Tuning a minibinder against a DeoR/GlpR regulator

Our target was a DeoR/GlpR transcriptional regulator from Pseudomonadota, possibly just one domain of it, with this sequence: MHSLPDQRQQHILERLARDGRVLAIDLARQLGLSEDTIRRDLRELAAAGLCRRVYGGALPCSPATGTLIQREGERPAHKAALGQAAAALIATIMQRGDVLFLDAGSTNMAIARALPPGLGISVVTNAPHVAAILVSTEDIELVMIGGRIDRGNGAALGARALRDLDAIRFDVAILGACAIGAASGLAAFDFEDAEFKRAAASRSASIVVAAVTNEKLDTAAPFRIIPAELVTHLVVEADAPGASVSALASLGMQVHRAGPPDGTSRSKASQ

We started from this 73-residue minibinder: SEEGMSPWERFVARHLEMSDEEWRAYVLRRLLRELRKALERLREAARSGDEEERERILRQIIAIILRILKALA

Backbone model:
Amino acid sequence: MHSLPDQRQQHILERLARDGRVLAIDLARQLGLSEDTIRRDLRELAAAGLCRRVYGGALPCSPATGTLIQREGERPAHKAALGQAAAALIATIMQRGDVLFLDAGSTNMAIARALPPGLGISVVTNAPHVAAILVSTEDIELVMIGGRIDRGNGAALGARALRDLDAIRFDVAILGACAIGAASGLAAFDFEDAEFKRAAASRSASIVVAAVTNEKLDTAAPFRIIPAELVTHLVVEADAPGASVSALASLGMQVHRAGPPDGTSRSKASQ
Amino acid sequence: SEEGMSPWERFVARHLEMSDEEWRAYVLRRLLRELRKALERLREAARSGDEEERERILRQIIAIILRILKALA
């Protein structure tokens, strides 16, 4: 499928990239067209792989819009490198007895896999996959909160999970996100997910960490979690664009770059 | 003193049983520690003459101070 969208369809794609979603009713009103015309445009764009259809509209074709299972299979070496860098950061900023909130998400699962044994911290999570990784990690107290699991996000996001969260205070929160930008903040494509992450950030004493793959930089999603100014530490890929990093760093966050994903740091030390 | 506490006992003592006043004091102590670390990094950047790093650290310091002020309000 190599056909180019017409000018109306290009306008829809530009709106989608800017806003993180479009609604057919809003586009029809703004363009003076029927909803059926807009829905046909969205079907054509989706068939071309340029958006994903949802009830009433469309989302960008972003790896961040997929389910947890789909996203876990995407670029695992890149996420492992982010996980190693974030785990190293955690080991330097947390003390024994500190409490970490570790959010759902495929990158955060990589962080969980990378946490060294023996840290003497507690980890609270609403994500069964994170809990499953950490249940066997030595000298980490694991607390799983939740109730009903949202299968797409791989997390408990309902009223029980929010009540559990409200009873707990964290030293550090590591949040998953679908998008981050200097003006748009940390954001997500699911309303309940964004609401929970916002609540989790509000329970942290001083430190909010996000570890993000490159495709999330300078992007937007419809539901803001927190303003970018409230992210204190950002972990990015080795080749994250310097302009994107500089814009975020100018807001006061510390930026940490991961090592390369191909394992170039593997040495001949075993020789 | 938290000596001899299990990880669960430390979790309970620090993060479930603190009053709101105790928690605010704890948050302020954590923010002051982060401020001291940032000031040390600022001194190092000033000695090396790294103007871009100095500017980044100053912005980090301002962000920490704003959070301290919010916690005091």

Every structure and outcome you will meet here was computed, and none was measured.

The first round made the change H15S in the binder's first helix. His15 had rested against the target's Val99 and Arg169 and hydrogen-bonded to Asp171. The variant gave a gain in predicted affinity and became the parent, our name for the best design so far. Ser15 hydrogen-bonded to the backbone of Arg169, and the binder's Phe11 now also reached the target's Val143. Perhaps the smaller side chain let the helix settle more snugly against the target.

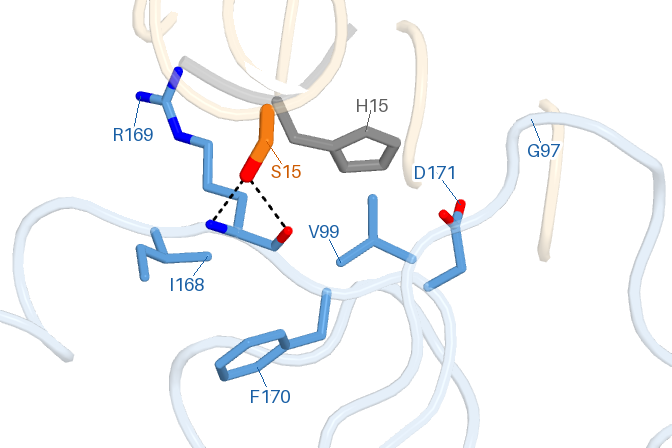
H15S near the target's Val99, Arg169 and Asp171, with the old side chain in gray, the new one in orange and target residues in blue. In every panel, a dashed line is a polar contact in that particular model; only those that persist from model to model count as bonds in the text.

Round two paired W8N in the first helix with Q60L in the third. Trp8 had grazed the target's Glu141 and Val143, while Gln60 lay against Gly252 and Gln254. When binding was modelled, the pair hurt it badly, so the parent stayed. Asn8 still met Glu141, but Leu60 kept only Gln254. Losing a broad aromatic ring could have mattered, as could putting a greasy side chain beside a polar one, and we cannot separate the two.

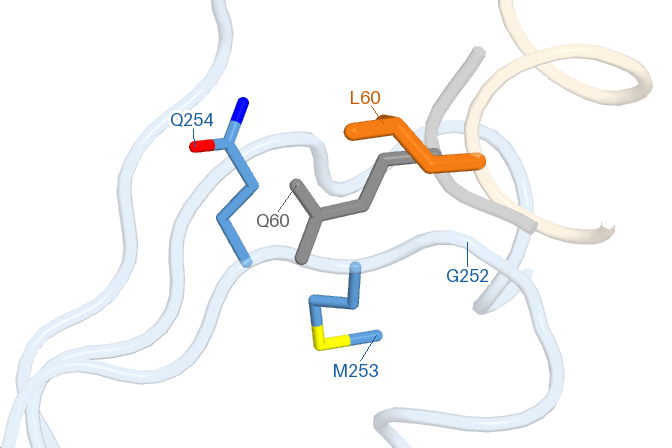
Q60L with the target's Gly252, Met253 and Gln254.

Next came S19K, in the loop after the first helix, together with R67H in the third. Ser19 had only brushed the target's Arg169, and Arg67 had hydrogen-bonded to the backbone of Ser206. For this variant, the interface was predicted to bind far worse, and it was dropped. Lys19 remained at the fringe of Arg169, while His67 left Ser206 for Leu230. Histidine may have been too short for the old bond, and lysine brought a positive charge near an arginine.

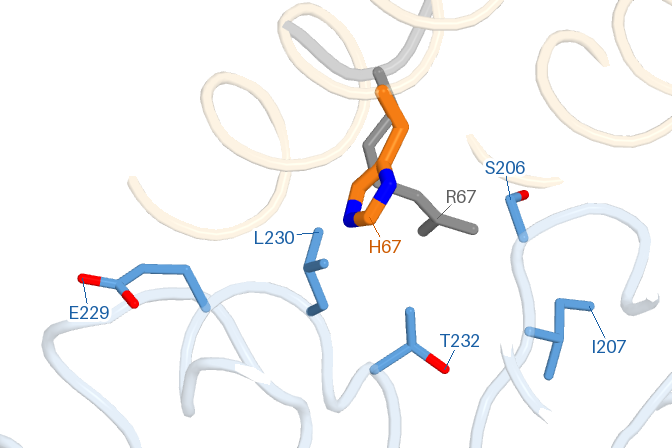
R67H among the target's Ser206, Glu229, Leu230 and Thr232.

Round four tried S19Y alone, again replacing the serine at the edge of the target's Arg169. The result was a large loss in predicted affinity, with no trustworthy placement of the binder, and we kept the parent. So slight a contact cannot explain that. A serine just ahead of a helix often caps it, so Ser19 may have been holding the binder's own loop in shape.

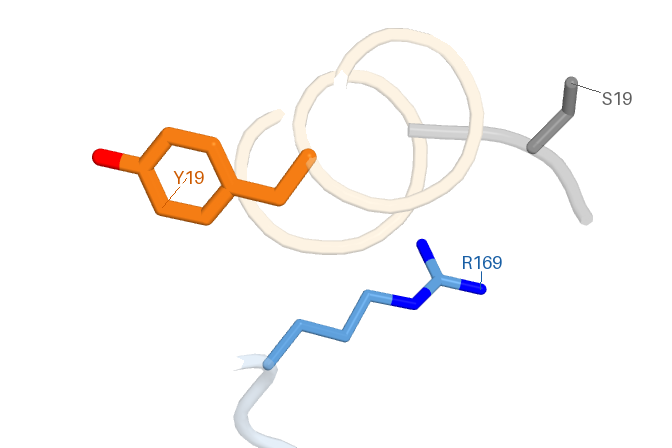
S19Y, overlaid on the parent's pose, beside the target's Arg169.

In round five the changes were V12Y and R59A. Val12, in the first helix, had no lasting contact with the target, whereas Arg59, in the third, leaned on Ser250 and hydrogen-bonded to its backbone. Together they neither helped nor hurt modelled binding, and the parent stood. Tyr12 found no steady partner either, and Ala59 merely skimmed Ala249, Ser250 and Gly252. The arginine's bond looked dispensable, although the other change might have masked a cost.

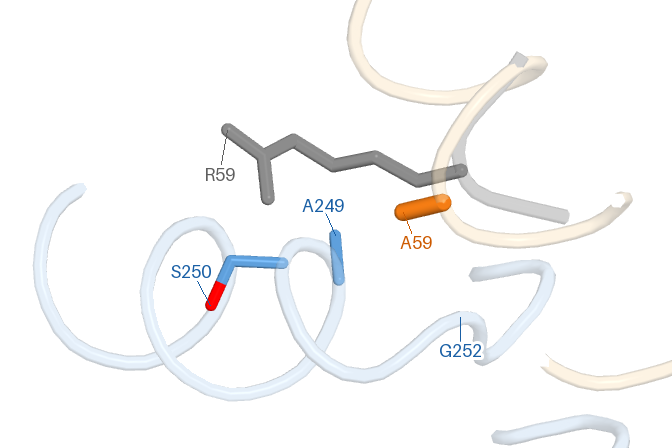
R59A with the target's Ala249, Ser250 and Gly252.

Round six combined S19M with E34H in the second helix. Both old residues were peripheral, Ser19 just reaching the target's Arg169 and Glu34 just reaching Ile207. This interface was expected to bind much more weakly, and the variant was set aside. Its position on the target was too uncertain for us to read contacts. Another Ser19 replacement faring poorly fitted the loop idea, but His34 may have shared the blame.

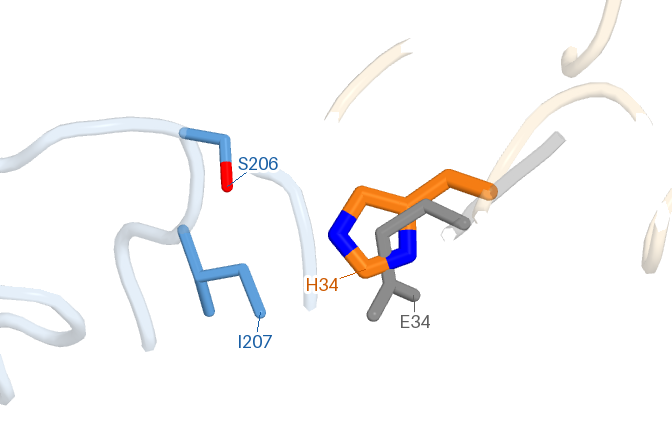
E34H near the target's Ser206 and Ile207.

Then we had P7H with S15E, both in the first helix. Pro7 had sat against the target's Glu141, and Ser15 had its bond to the Arg169 backbone. Predicted affinity fell, leaving the parent in place. Yet His7 added contact with Gly120 and a hydrogen bond to Asp139, while Glu15 kept the backbone bond and pressed on Ile168. So a busier interface need not be a better one. Glutamate may have been too bulky, or too close to the acidic Asp171, though its effect was not isolated.

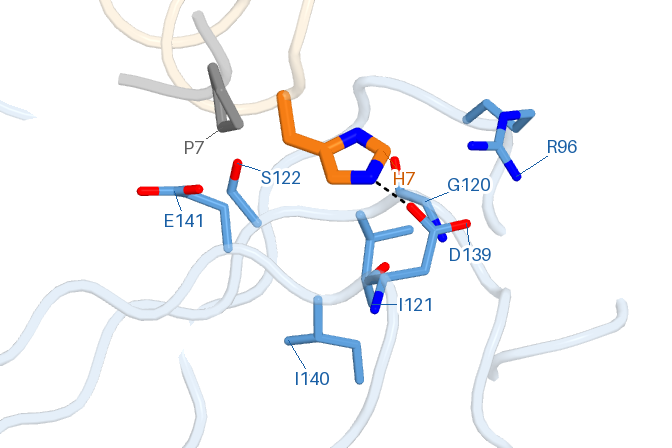
P7H with the target's Gly120, Asp139 and Glu141.

Round eight brought L16I in the first helix and R30L in the second. Leu16 had nestled against the target's Ile168, and Arg30 had formed salt bridges with Asp98 and Asp171. In the calculation, these changes hurt binding severely and were discarded. Ile16 slipped off Ile168, and Leu30 hardly reached Asp171, Ala205 or Ser206. Leucine offers nothing to a pair of carboxylates, so I suspect the missing charge, although the branched isoleucine may also have fitted poorly.

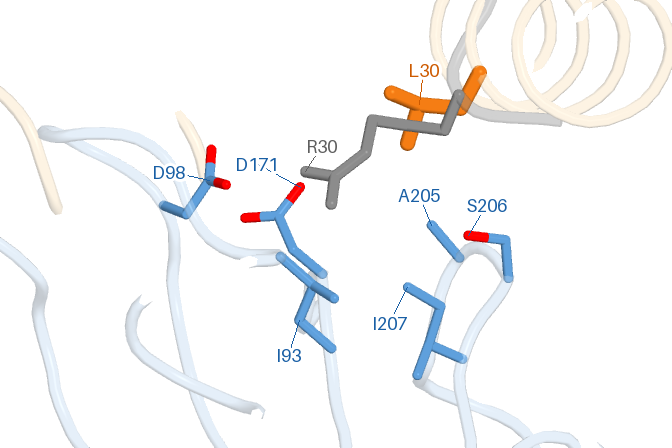
R30L with the target's Asp98, Asp171, Ala205 and Ser206.

Round nine joined P7Q to M18A, in the loop. Pro7 had touched the target's Glu141, and Met18 had bonded to Arg169 through its own backbone. The interface was predicted to bind worse, so neither change was kept. Ala18 preserved the backbone bond, and Gln7 added contact with Gly120 and a hydrogen bond to the Ile121 backbone. The contacts do not account for the decline. Possibly the methionine supported the binder's own fold.

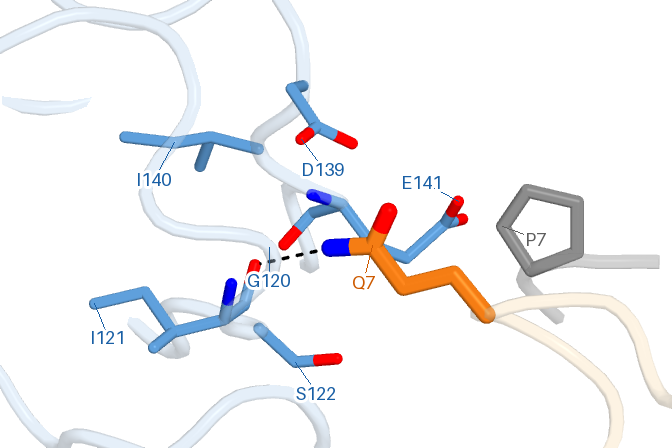
P7Q with the target's Gly120, Ile121 and Glu141.

Round ten was W23E, in the second helix, where the tryptophan had lain against the target's Arg169 and Ala205. The variant showed a steep loss of predicted affinity and could not be docked with confidence, so the parent remained. You might have expected glutamate to welcome an arginine. But an indole ring can stack against arginine while covering a small nonpolar neighbor, and charge apparently could not replace that surface.

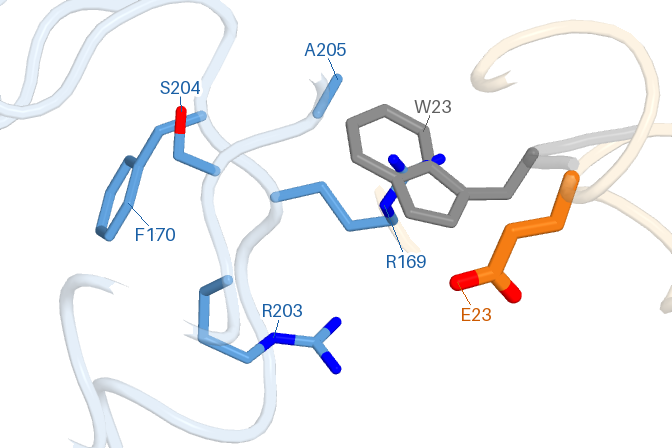
W23E near the target's Arg169, Phe170 and Ala205.

Round eleven made K37Q, further along the second helix, where Lys37 had no consistent contact with the target. Binding was modelled, and the change made no real difference, so it was not adopted. Gln37 did not engage the target either, which suggests this position lay outside the working interface.

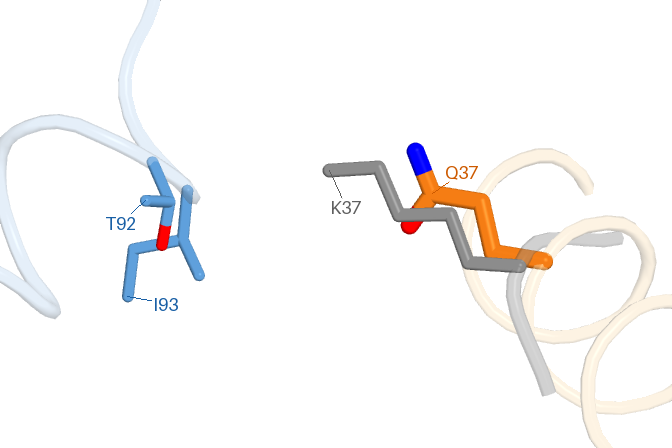
K37Q with the target's Thr92 and Ile93.

Round twelve put R14K and L16Y into the first helix. Arg14 had hydrogen-bonded to the backbone of the target's Gly97 and paired with Asp98, while Leu16 rested on Ile168. For this variant, the interface was predicted to bind better, and it became the new parent, with Ser15 carried along. Lys14 kept both interactions, added a salt bridge to Asp171 and bonded through its backbone to Arg169. Tyr16 lay against Ala167. Further up the helix, the binder's Pro7 engaged the target's Gly120 and Ser122, and its Arg10 met Gly97. Lysine's compact charged tip may have fitted better between the aspartates, but the credit belongs to the two changes jointly.

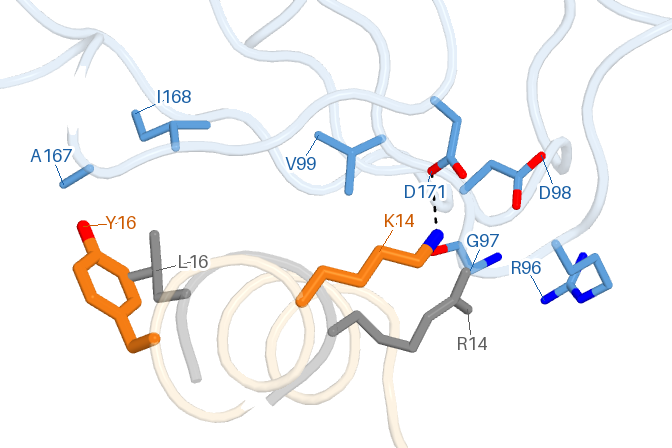
R14K and L16Y with the target's Gly97, Asp98, Ala167, Ile168 and Asp171.

Round thirteen applied W8H and K14E to that parent. Trp8 had been against the target's Glu141, and Lys14 had bridged Asp98 and Asp171. Predicted affinity dropped sharply, and both changes were abandoned. His8 scarcely reached Glu141, Glu14 had no stable contact, and the recent contacts of the binder's Pro7 and Arg10 disappeared. Repulsion between glutamate and the aspartates is the natural reading, though shrinking Trp8 had now accompanied a large loss twice.

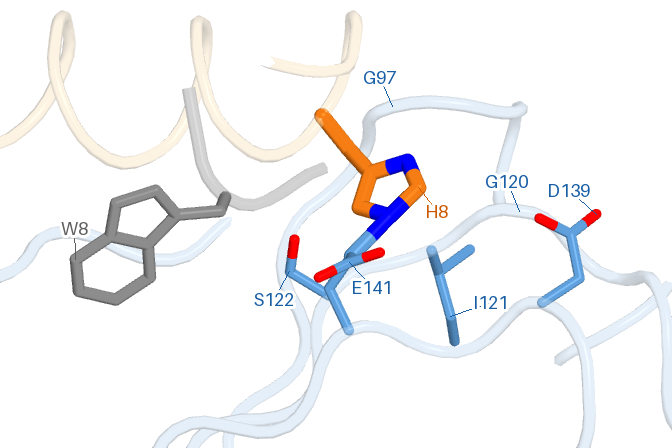
W8H, with the parent overlaid on the variant's pose, near the target's Gly120, Ser122 and Glu141.

Round fourteen took R59A by itself, removing the arginine that bonded to the backbone of the target's Ser250. It neither helped nor hurt computed binding, and the parent was retained. Ala59 still touched Ser250, and the binder's Arg56 came against Ala249. The lost bond seemed to be worth little, perhaps because water competes well at the rim of an interface.

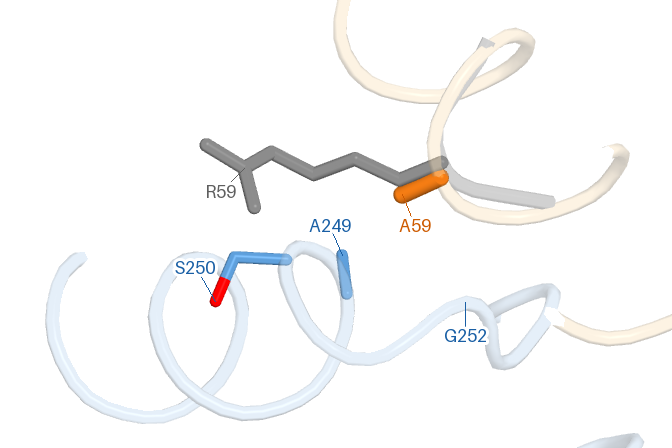
R59A beside the target's Ala249, Ser250 and Gly252.

Round fifteen introduced Y26F and R33F in the second helix. Tyr26 had lain against the target's Asp171 and hydrogen-bonded to it, while Arg33 only glanced off Gln95. The interface was expected to bind far worse, no reliable pose emerged, and the parent stayed. Phenylalanine lacks the hydroxyl that could satisfy Asp171, which offers one explanation. Swapping a charged residue for an oily ring at position 33 offers another.

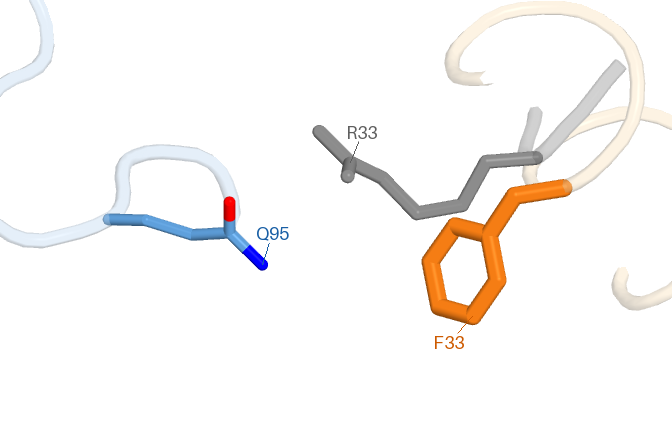
R33F, overlaid on the parent's pose, near the target's Gln95.

Round sixteen was P7L. In the parent, this proline touched the target's Gly120 and bonded through its backbone to Ser122. Predicted affinity came out about level, and the change was not taken up. Leu7 spread across Gly120, Ile121, Ile140 and Glu141, but the binder's Lys14 lost its hold on Gly97 and Asp98. Extra packing in one place may have been paid for in another.

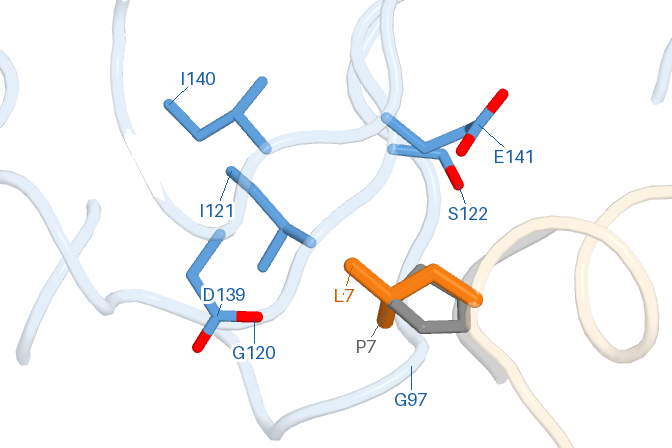
P7L with the target's Gly120, Ile121, Ile140 and Glu141.

The best design overall was therefore the one from round twelve, carrying R14K, H15S and L16Y. Its modelled interface was a confident one, and it was predicted to bind far better than the starting design. Here is its sequence: SEEGMSPWERFVAKSYEMSDEEWRAYVLRRLLRELRKALERLREAARSGDEEERERILRQIIAIILRILKALA

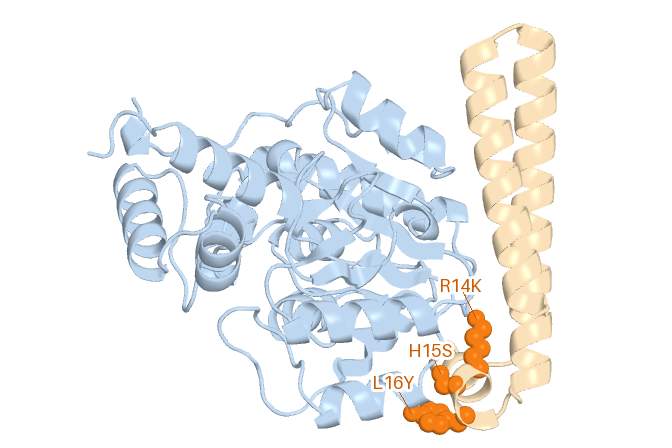
The final complex, with the target in pale blue, the binder in pale orange and the side chains that differ from the start as orange spheres.

So what did this target want? The predictions favored positive charge at binder positions 14 and 30, facing the target's Asp98 and Asp171, with Tyr26 offering a hydrogen bond to the same patch. Around the target's Arg169, they favored the binder's Trp23 ring and a small polar Ser15, alongside the Asp20 salt bridge and the backbone of Met18. The binder's Phe11, never varied, covered the nonpolar patch of Val99, Val124, Val143 and Ile168. Tyr16 suited the target's Ala167, at least in company with Lys14.

The predictions argued most directly against glutamate in place of Trp23 and against bulk at Ser19. With less certainty, because the changes came in pairs, they disfavored reversing or removing the charges at 14 and 30, stripping the hydroxyl from Tyr26, shrinking Trp8, and replacing Gln60 or Arg67. Positions 37 and 59, and probably 12, tolerated the substitutions tried, and extra contacts from position 7 brought no predicted gain. Above all, the models favored a binder that satisfied the target's two aspartates and kept a close fit around Arg169.